User: The target is the protein encoded by grass carp reovirus (GCRV)-induced gene 2o, or possibly one domain of it. Which site is in play?

Target: SEEIRWDMGYPGRVYTMFHGTHLTNAKTIIDKGFERSKDGLLGPGVYVSRNIEKAKCYPLNADKKDKVVFKLRVRAGKVKKIDCDNHPLQKSWHINGYDSAWVPPNSNISSIKSGREEDCVWDPKRISVVDPNPNHI

Starting minibinder: MRLTEEDIKEYIDQFMELYKETGYDVEAYKEALKEEYGLTMSLKIAKEWAENPDAIEKFLRSLN

Predicted complex (target, then binder):
């Protein structure tokens, strides 16, 4: 009965997340924004991590001096939890009405041996760069 | 706005989990609801939501 205001822009939960990438790609991201990947464990999307230490590992084959980690605010929207191998929506969550997919920590997904979390966001516009740090890597 | 039954269930779960994440602190819960979801409400309403998920459901259904 009291007033509740919801500032709706498909709010979902807003998360602090991280994205590790090569210095040259980081310049492109700053200039043009993120681009949706064509594929991955969770299909097309922008792959982001809630764990900064995981993000610091990427890209795996680059020298440390060439690695950049973005700190992000991510409006995850409607989230689909993917917590097992061959989940029916593992690569089809988006066409089933979800805005992002999340692999929780310690899932039984065999391709993620570390057990670390992973998120995939369909629409790059849900992601805002908070403080790019080209010197941090 | 058209929330499905699944949408309503997921929001209730998320809002109750948020209360737990704030350490069951109603003032922190009120601030987290604003910061994470853009929901502005009085401390009285935040306390009601913390204690009664049915209040959350009633609000969500009123948006339809």
């Amino acid at each position: 009965s009291e007033e509740i205001r919801w500032d709706m822009g498909y709010p979902g939960r807003v998360y602090t997340m991280f994205h590790g990438t090569h210095l040259t790609n980081a310049k492109t991201i700053i200039d043009k924004g993120f681009e949706r990947s064509k594929d991955g464990l969770l299909g097309p999307g922008v792959y982001v991590s809630r764990n900064i230490e995981k993000a610091k590992c990427y890209p795996l084959n680059a020298d440390k001096k060439d690695k950049v980690v973005f700190k992000l605010r991510v409006r995850a929207g409607k989230v689909k939890k993917i917590d097992c191998d061959n989940h029916p929506l593992q690569k089809s969550w988006h066409i089933n009405g979800y805005d992002s997919a999340w692999v929780p920590p310690n899932s039984n997904i065999s391709s993620i041996k570390s057990g670390r979390e992973e998120d995939c966001v369909w629409d790059p516009k849900r992601i805002s760069v908070v403080d790019p740090n080209p010197n941090h890597i | 706005m058209r929330l499905t039954e699944e949408d309503i269930k997921e929001y209730i779960d998320q809002f109750m989990e948020l209360y737990k994440e704030t350490g069951y602190d109603v003032e922190a819960y009120k601030e987290a609801l604003k910061e994470e979801y853009g929901l502005t409400m009085s401390l009285k309403i935040a306390k009601e939501w913390a204690e009664n998920p049915d209040a959350i459901e009633k609000f969500l259904r009123s948006l339809n």

Expert: The site is mainly a long loop near the target's N-terminus, with nearby strand residues and a second loop. The binder has 64 residues and four helices. All structures and binding outcomes here are computed predictions, not measurements.

User: The starting design, our first reference, has no reliable pose and so no contacts to describe. Is it predicted to bind better with Thr40Ala + Met41Gln + Phe59Leu, two swaps in a loop and one in helix 4?

Expert: No, it is predicted to bind worse. The variant has no reliable pose either, so contacts cannot explain the decline.

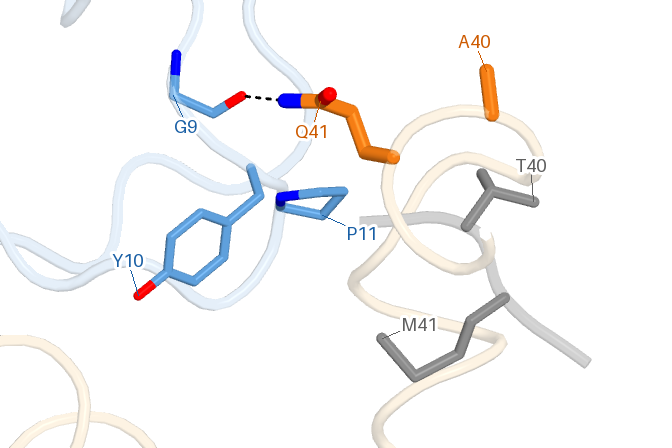
Met41Gln and Thr40Ala near target Gly9, Tyr10 and Pro11, with the old binder overlaid on the new pose; old side chains are gray, new ones orange and target residues blue. In every panel, a dashed line is a polar contact in that particular model; only those that persist from model to model count as bonds in the text.

User: Is Glu6Lys + Phe59Tyr, in helices 1 and 4, tolerated without loss of computed affinity?

Expert: Yes, predicted affinity is about unchanged. The binder's placement remains uncertain, and the starting design stays the reference.

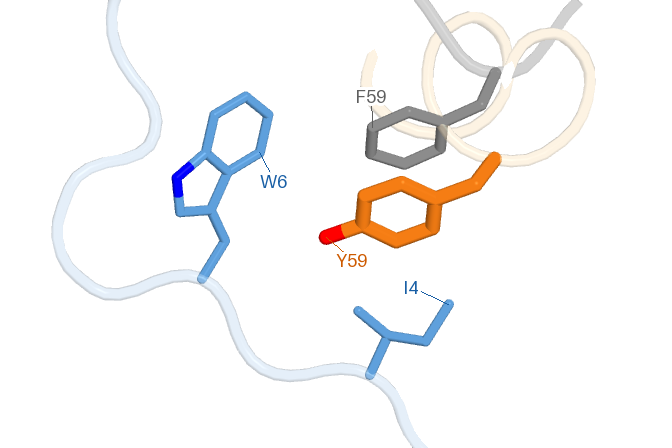
Phe59Tyr with target Ile4 and Trp6.

User: Is Glu35Met + Glu36Asp, in helix 2, an upgrade?

Expert: Yes, a large predicted upgrade, and the new reference. A defined pose appears, with Asp36 forming salt bridges to target Arg13 and Arg73 and a backbone hydrogen bond to target Val14. Met35 bonds to target Arg73 through its own backbone. The shorter acid may fit the arginine pair better, though this trial does not separate the swaps.

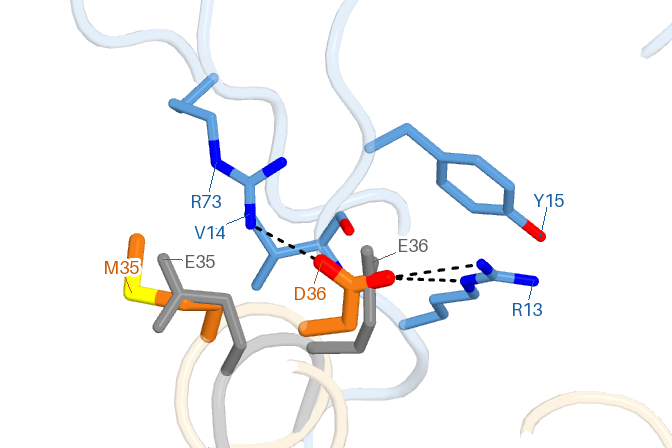
Glu36Asp and Glu35Met with target Arg13, Val14, Tyr15 and Arg73.

User: Is the binder expected to do better with Ala28Lys + Tyr37Phe + Ile45Lys? In helix 2, Ala28 has no lasting contact, while Tyr37 rests on target Arg13 and its backbone bonds to target Trp6. Ile45, in helix 3, touches target Ile4.

Expert: Yes, predicted binding improves, and all three carry forward. Phe37 and Lys45 keep those contacts, Lys28 stays off the interface, and binder Met1 gains target Met8. Lysine's long stem can pack while its charge faces water, but the contacts single out no cause.

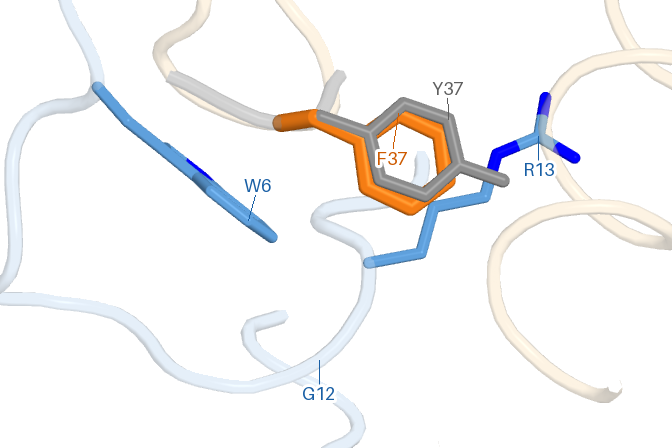
Tyr37Phe with target Trp6, Gly12 and Arg13.

User: Is Phe15Leu + Leu39Ile + Leu63Phe tolerated? The old residues, in helix 1, the loop after helix 2 and helix 4, all lie against target Trp6.

Expert: No, predicted affinity drops. Ile39 and Phe63 still reach that tryptophan but Leu15 does not, and binder Tyr11 gains a hydrogen bond to the backbone of target Gly12. Looser packing around the indole ring may be responsible.

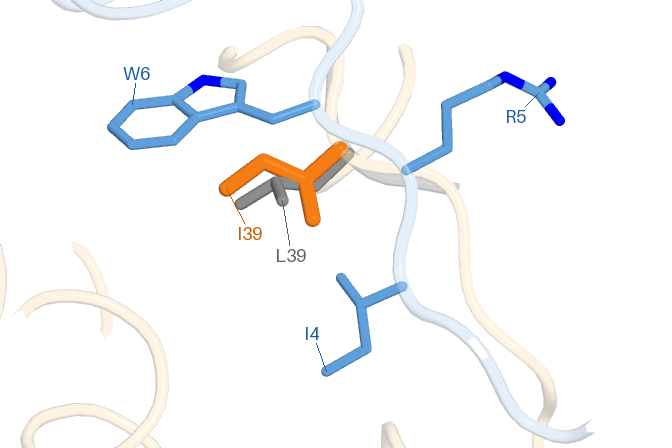
Leu39Ile with target Ile4, Arg5 and Trp6.

User: Is Phe15Leu + Glu21Leu + Phe59Ile an upgrade? Phe15 touches target Trp6, Glu21 in helix 1 forms a salt bridge with target Arg13, and Phe59 meets target Ile4 and Trp6.

Expert: No, a steep predicted downgrade, leaving no dependable pose. Removing a charge pair and two aromatic rings together probably takes away too much support.

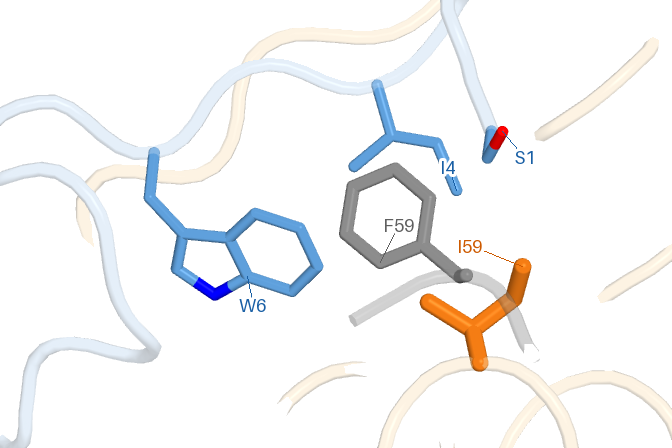
Phe59Ile with target Ser1, Ile4 and Trp6.

User: Does Leu18Ala + Met35Glu + Leu39Tyr give better predicted binding? Leu18, in helix 1, grazes target Arg13, Met35's backbone bonds to target Arg73, and Leu39 touches target Trp6.

Expert: Yes, modelled binding is better, making this the reference. Ala18 and Glu35 keep the old contacts, while Tyr39 spans target Ile4 and Trp6. Binder Glu6 and Glu10 engage target Lys78, Met1 moves from target Met8 to Pro11, and binder Tyr11 and Phe15 leave target Trp6. The broader ring may help, though it is not tested alone. Methionine at 35 appears dispensable, as suits a backbone contact.

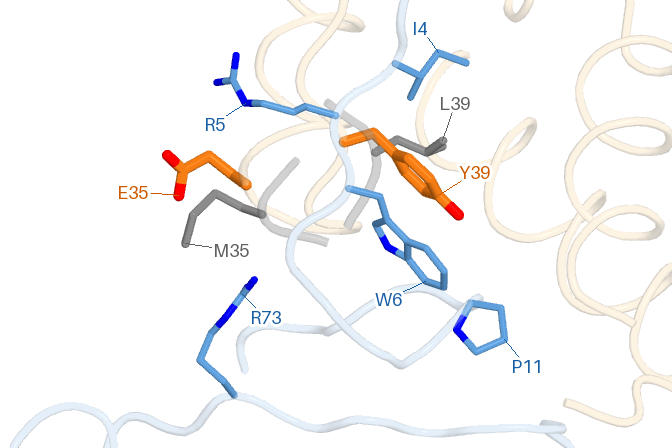
Leu39Tyr and Met35Glu with target Ile4, Trp6 and Arg73.

User: Asp7, in binder helix 1, has no persistent target contact. Is Asp7Glu tolerated?

Expert: Yes, and predicted affinity even improves, so it joins the reference. Glu7 makes no persistent contact either, so the interface offers no explanation. Glutamate generally favors helices more than aspartate does, which might steady this one.

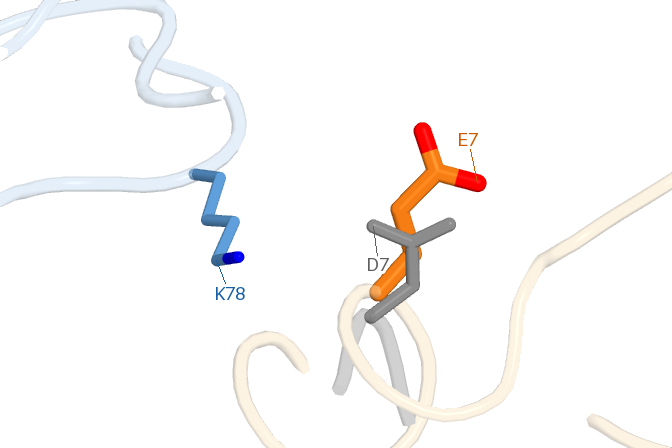
Asp7Glu with target Lys78.

User: Is Glu6Met + Asp36Asn an upgrade? Glu6 forms a salt bridge with target Lys78, and Asp36 pairs with target Arg13 and Arg73 while its backbone bonds to target Val14.

Expert: No, a large computed downgrade. Met6 loses contact and Asn36 keeps only the backbone bond. Helix 1 also loses contacts with target Gly77 and Val79. Asparagine is close to aspartate in size, so lost charge is a likely cause, at either position or both.

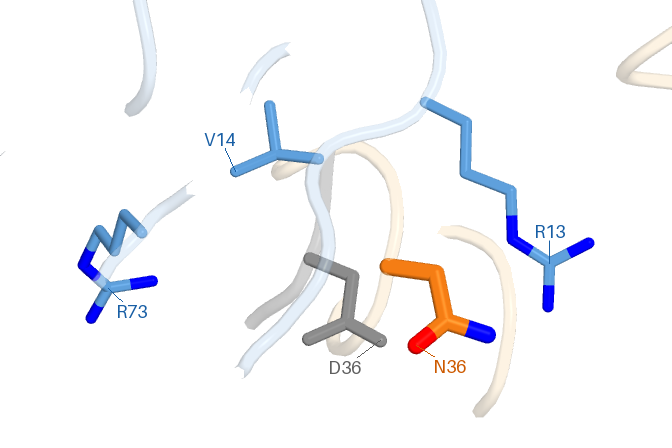
Asp36Asn with target Arg13, Val14 and Arg73.

User: Is the binder predicted to bind better with Phe37Ile + Phe59Tyr? Phe37 lies over target Gly12 and Arg13, its backbone bonded to target Trp6, and Phe59 now touches target Ile4.

Expert: No, it is predicted to bind far worse, with no trustworthy pose. Branched isoleucine may be a poor substitute for a flat ring, or the added hydroxyl may not suit the nonpolar packing around position 59 in this pose.

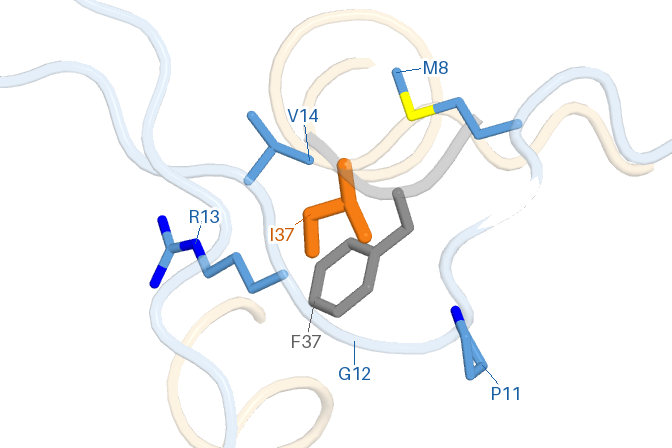
Phe37Ile, overlaid on the earlier design's pose, with target Pro11, Gly12 and Arg13.

User: In helix 4, Phe59 contacts target Ile4 and Leu60 just brushes target Pro11. Is Phe59Ile + Leu60Asn tolerated?

Expert: No, much of the predicted affinity is lost. Neither new residue holds a contact, and the pose shifts. Binder Asp36 gains packing against target Arg13, but helix 1 loses packing against target Lys78 and Val79. The original hydrophobic pair may brace the helical bundle as well as touching the target.

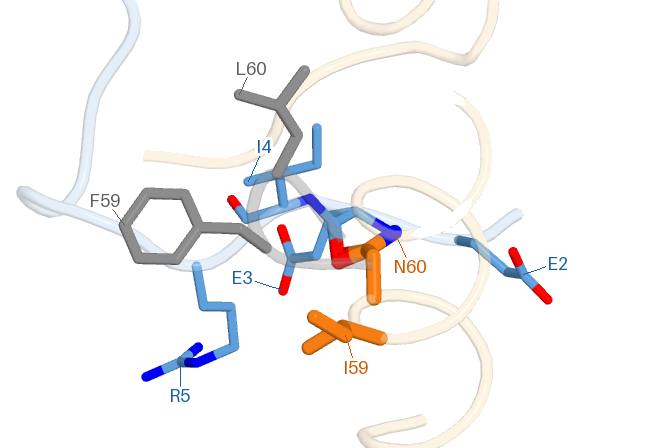
Leu60Asn and Phe59Ile near target Glu2, Glu3, Ile4 and Arg5, with the old binder overlaid on the new pose.

User: Trp49, in helix 3, also sits against target Ile4. Is Trp49Ile an upgrade?

Expert: No, a major predicted downgrade. Ile49 loses the contact and the binder repositions, gaining contacts with target Tyr10 while losing some with target Pro11 and Val79. This lone swap shows that position 49 matters, probably because the large indole fills space that isoleucine cannot.

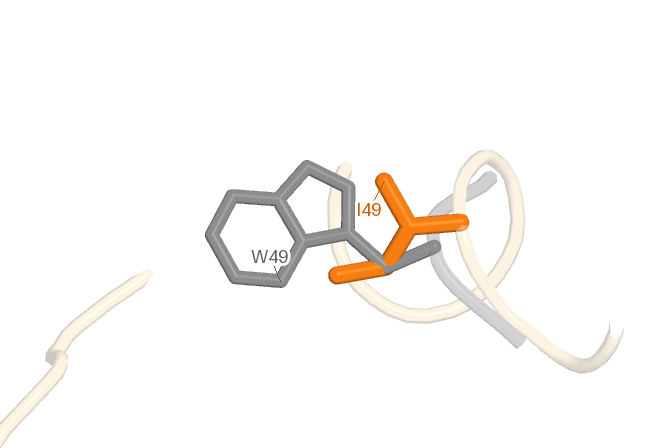
Trp49Ile, with the old binder overlaid on the new pose and no target residue close enough to draw.

User: Does Gln14Glu + Gly23Asn + Leu63Val improve modelled binding? Gln14, in helix 1, leans on target Arg13 and hydrogen bonds to the backbones of target Arg13 and Gly77. Gly23 is in a loop with no regular contact, and Leu63 touches target Trp6.

Expert: No, expected binding is far worse, and the pose becomes uncertain. Charged glutamate cannot donate hydrogen bonds as glutamine's amide does. That is one plausible cause, alongside valine's shorter reach and the loss of a flexible glycine.

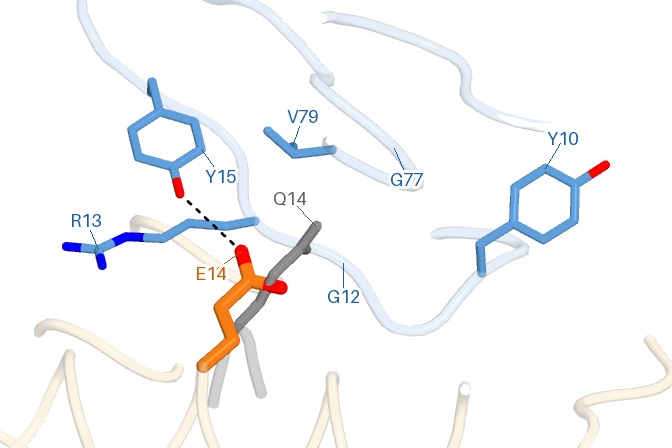
Gln14Glu with target Arg13, Tyr15 and Gly77.

User: Glu10, in helix 1, lies along target Lys78 and Val79 and hydrogen bonds to the latter's backbone. Is Glu10Met tolerated?

Expert: No, computed affinity falls. Met10 keeps the packing but loses the bond. Binder Tyr11 and Gln14 let go of target Gly77, and new contacts, including binder Glu17 with target Arg13 and Tyr15, do not compensate. The carboxylate probably helps align helix 1.

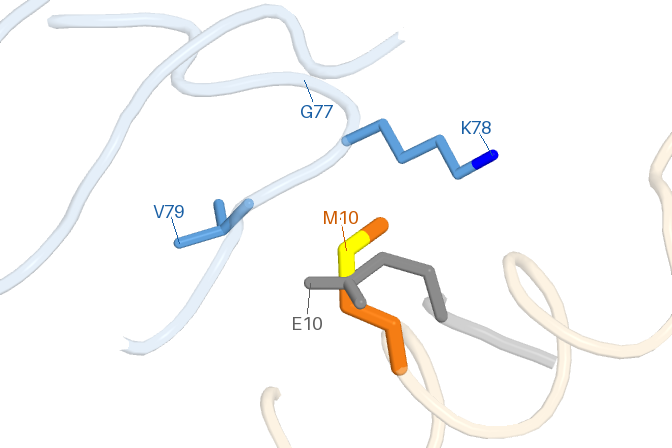
Glu10Met with target Gly77, Lys78 and Val79.

User: Is Asp36Glu + Phe59Lys an upgrade? Asp36 holds target Arg13, Val14 and Arg73, and Phe59 meets target Ile4.

Expert: No, a severe predicted downgrade, without a credible pose. Glu36 retains the charge, so length may matter too, consistent with the pose first appearing alongside Asp36. Putting a charged lysine into hydrophobic packing could also explain the loss.

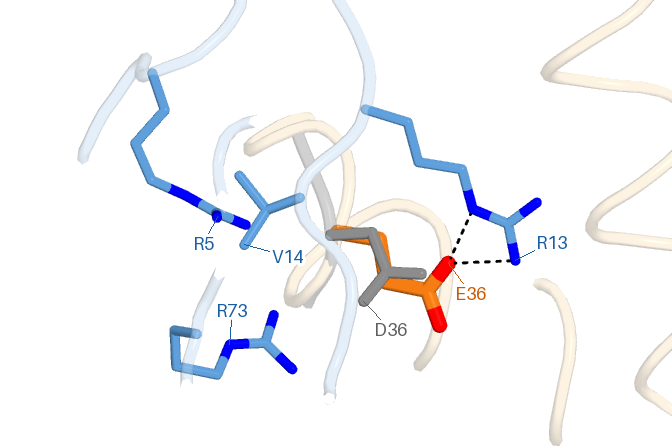
Asp36Glu with target Arg13, Val14 and Arg73.

User: Is the binder expected to do better with Gly38Arg + Thr40Val? In this loop, Gly38 pairs backbone to backbone with target Asp7. Thr40 does the same with target Arg5 and also rests against it.

Expert: No, modelled binding is far worse, and no clear pose remains. The strand-like pairing may need glycine's small size or unusual backbone angles. Valine also removes threonine's hydroxyl, so either swap could contribute.

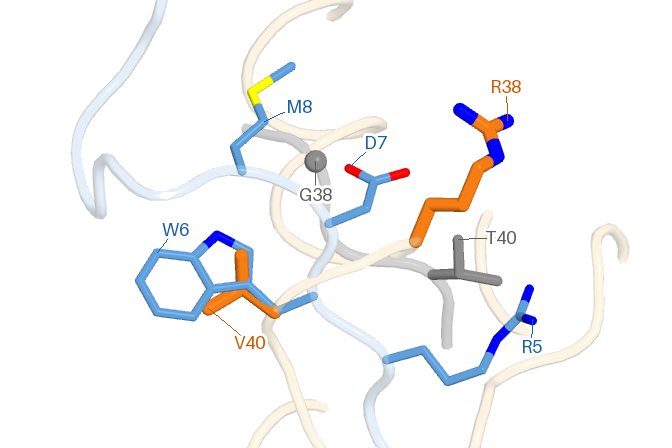
Thr40Val and Gly38Arg, overlaid on the earlier design's pose, with target Arg5, Trp6, Asp7 and Met8.

User: Is Gln14Asp + Thr22Asn + Trp49Phe tolerated? Gln14 bonds to the backbones of target Arg13 and Gly77, Thr22 in helix 1 has no stable contact, and Trp49 touches target Ile4.

Expert: No, predicted affinity falls sharply. Asp14 still touches target Arg13 but loses the hydrogen bonds, while Phe49 keeps target Ile4. Binder Tyr39 gains target Pro11, but helix 1 sheds contacts from target Gly77 to Val79. A missing amide at 14 is again a suspect, though not isolated.

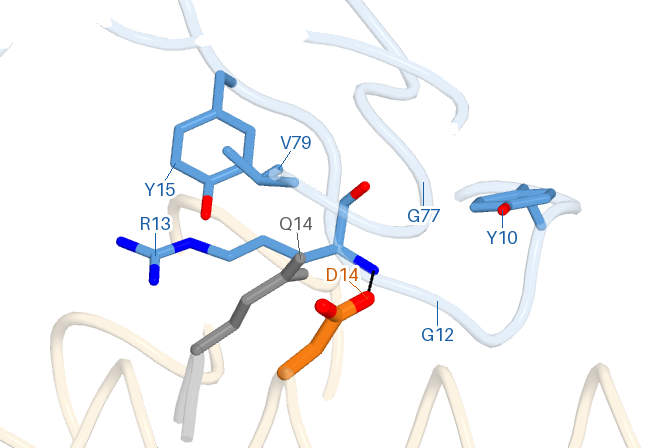
Gln14Asp with target Arg13, Tyr15 and Gly77.

User: Is Glu7Asp + Ala18Leu + Tyr39Ile an upgrade? Glu7 has no lasting contact, Ala18 skims target Arg13, and Tyr39 covers target Ile4 and Trp6.

Expert: No, a large predicted downgrade. Asp7 and Leu18 change little locally, but Ile39 reaches only target Trp6. The pose moves, bringing binder Tyr11, Phe59 and Leu60 onto that tryptophan while binder Met1, Leu3 and Glu6 lose packing contacts. Losing the ring and undoing the favorable swap at 7 may both contribute.

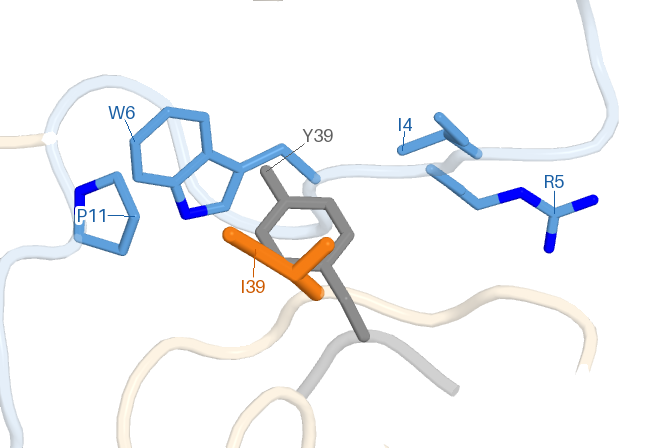
Tyr39Ile with target Ile4, Arg5, Trp6 and Pro11.

User: Which design comes out best overall?

Expert: The reference established by the Asp7Glu trial, which is predicted to bind far better than the start and has a confidently modelled interface. It carries Asp7Glu + Leu18Ala + Ala28Lys + Glu36Asp + Tyr37Phe + Leu39Tyr + Ile45Lys.

Final sequence: MRLTEEEIKEYIDQFMEAYKETGYDVEKYKEALKEDFGYTMSLKKAKEWAENPDAIEKFLRSLN

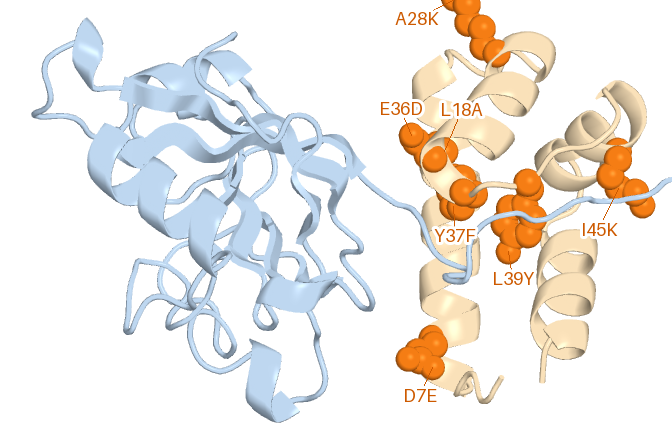
The final complex, with the target pale blue, the binder pale orange and side chains that differ from the start as orange spheres.

User: What does this target want from a binder?

Expert: The predictions favor acids facing its basic residues: Asp36 at target Arg13 and Arg73, Glu21 at target Arg13, and Glu6 at target Lys78. They also favor hydrogen bonds to the target's backbone, from Glu10, the Gln14 amide and the main chain of Gly38 and Thr40.

Aromatic side chains are preferred for packing, with Tyr39, Trp49 and Phe59 around target Ile4, Tyr39 joining Leu63 at target Trp6, and Phe37 over target Gly12 and Arg13. At binder position 7, glutamate beats aspartate despite having no regular target contact.

The evidence is cleanest at positions 7, 10 and 49, each changed alone, while the rest is inferred from combined swaps. The predictions argue against neutralizing the interface acids, lengthening Asp36, making position 14 acidic, adding bulk at Gly38, or trading the interface rings for isoleucine.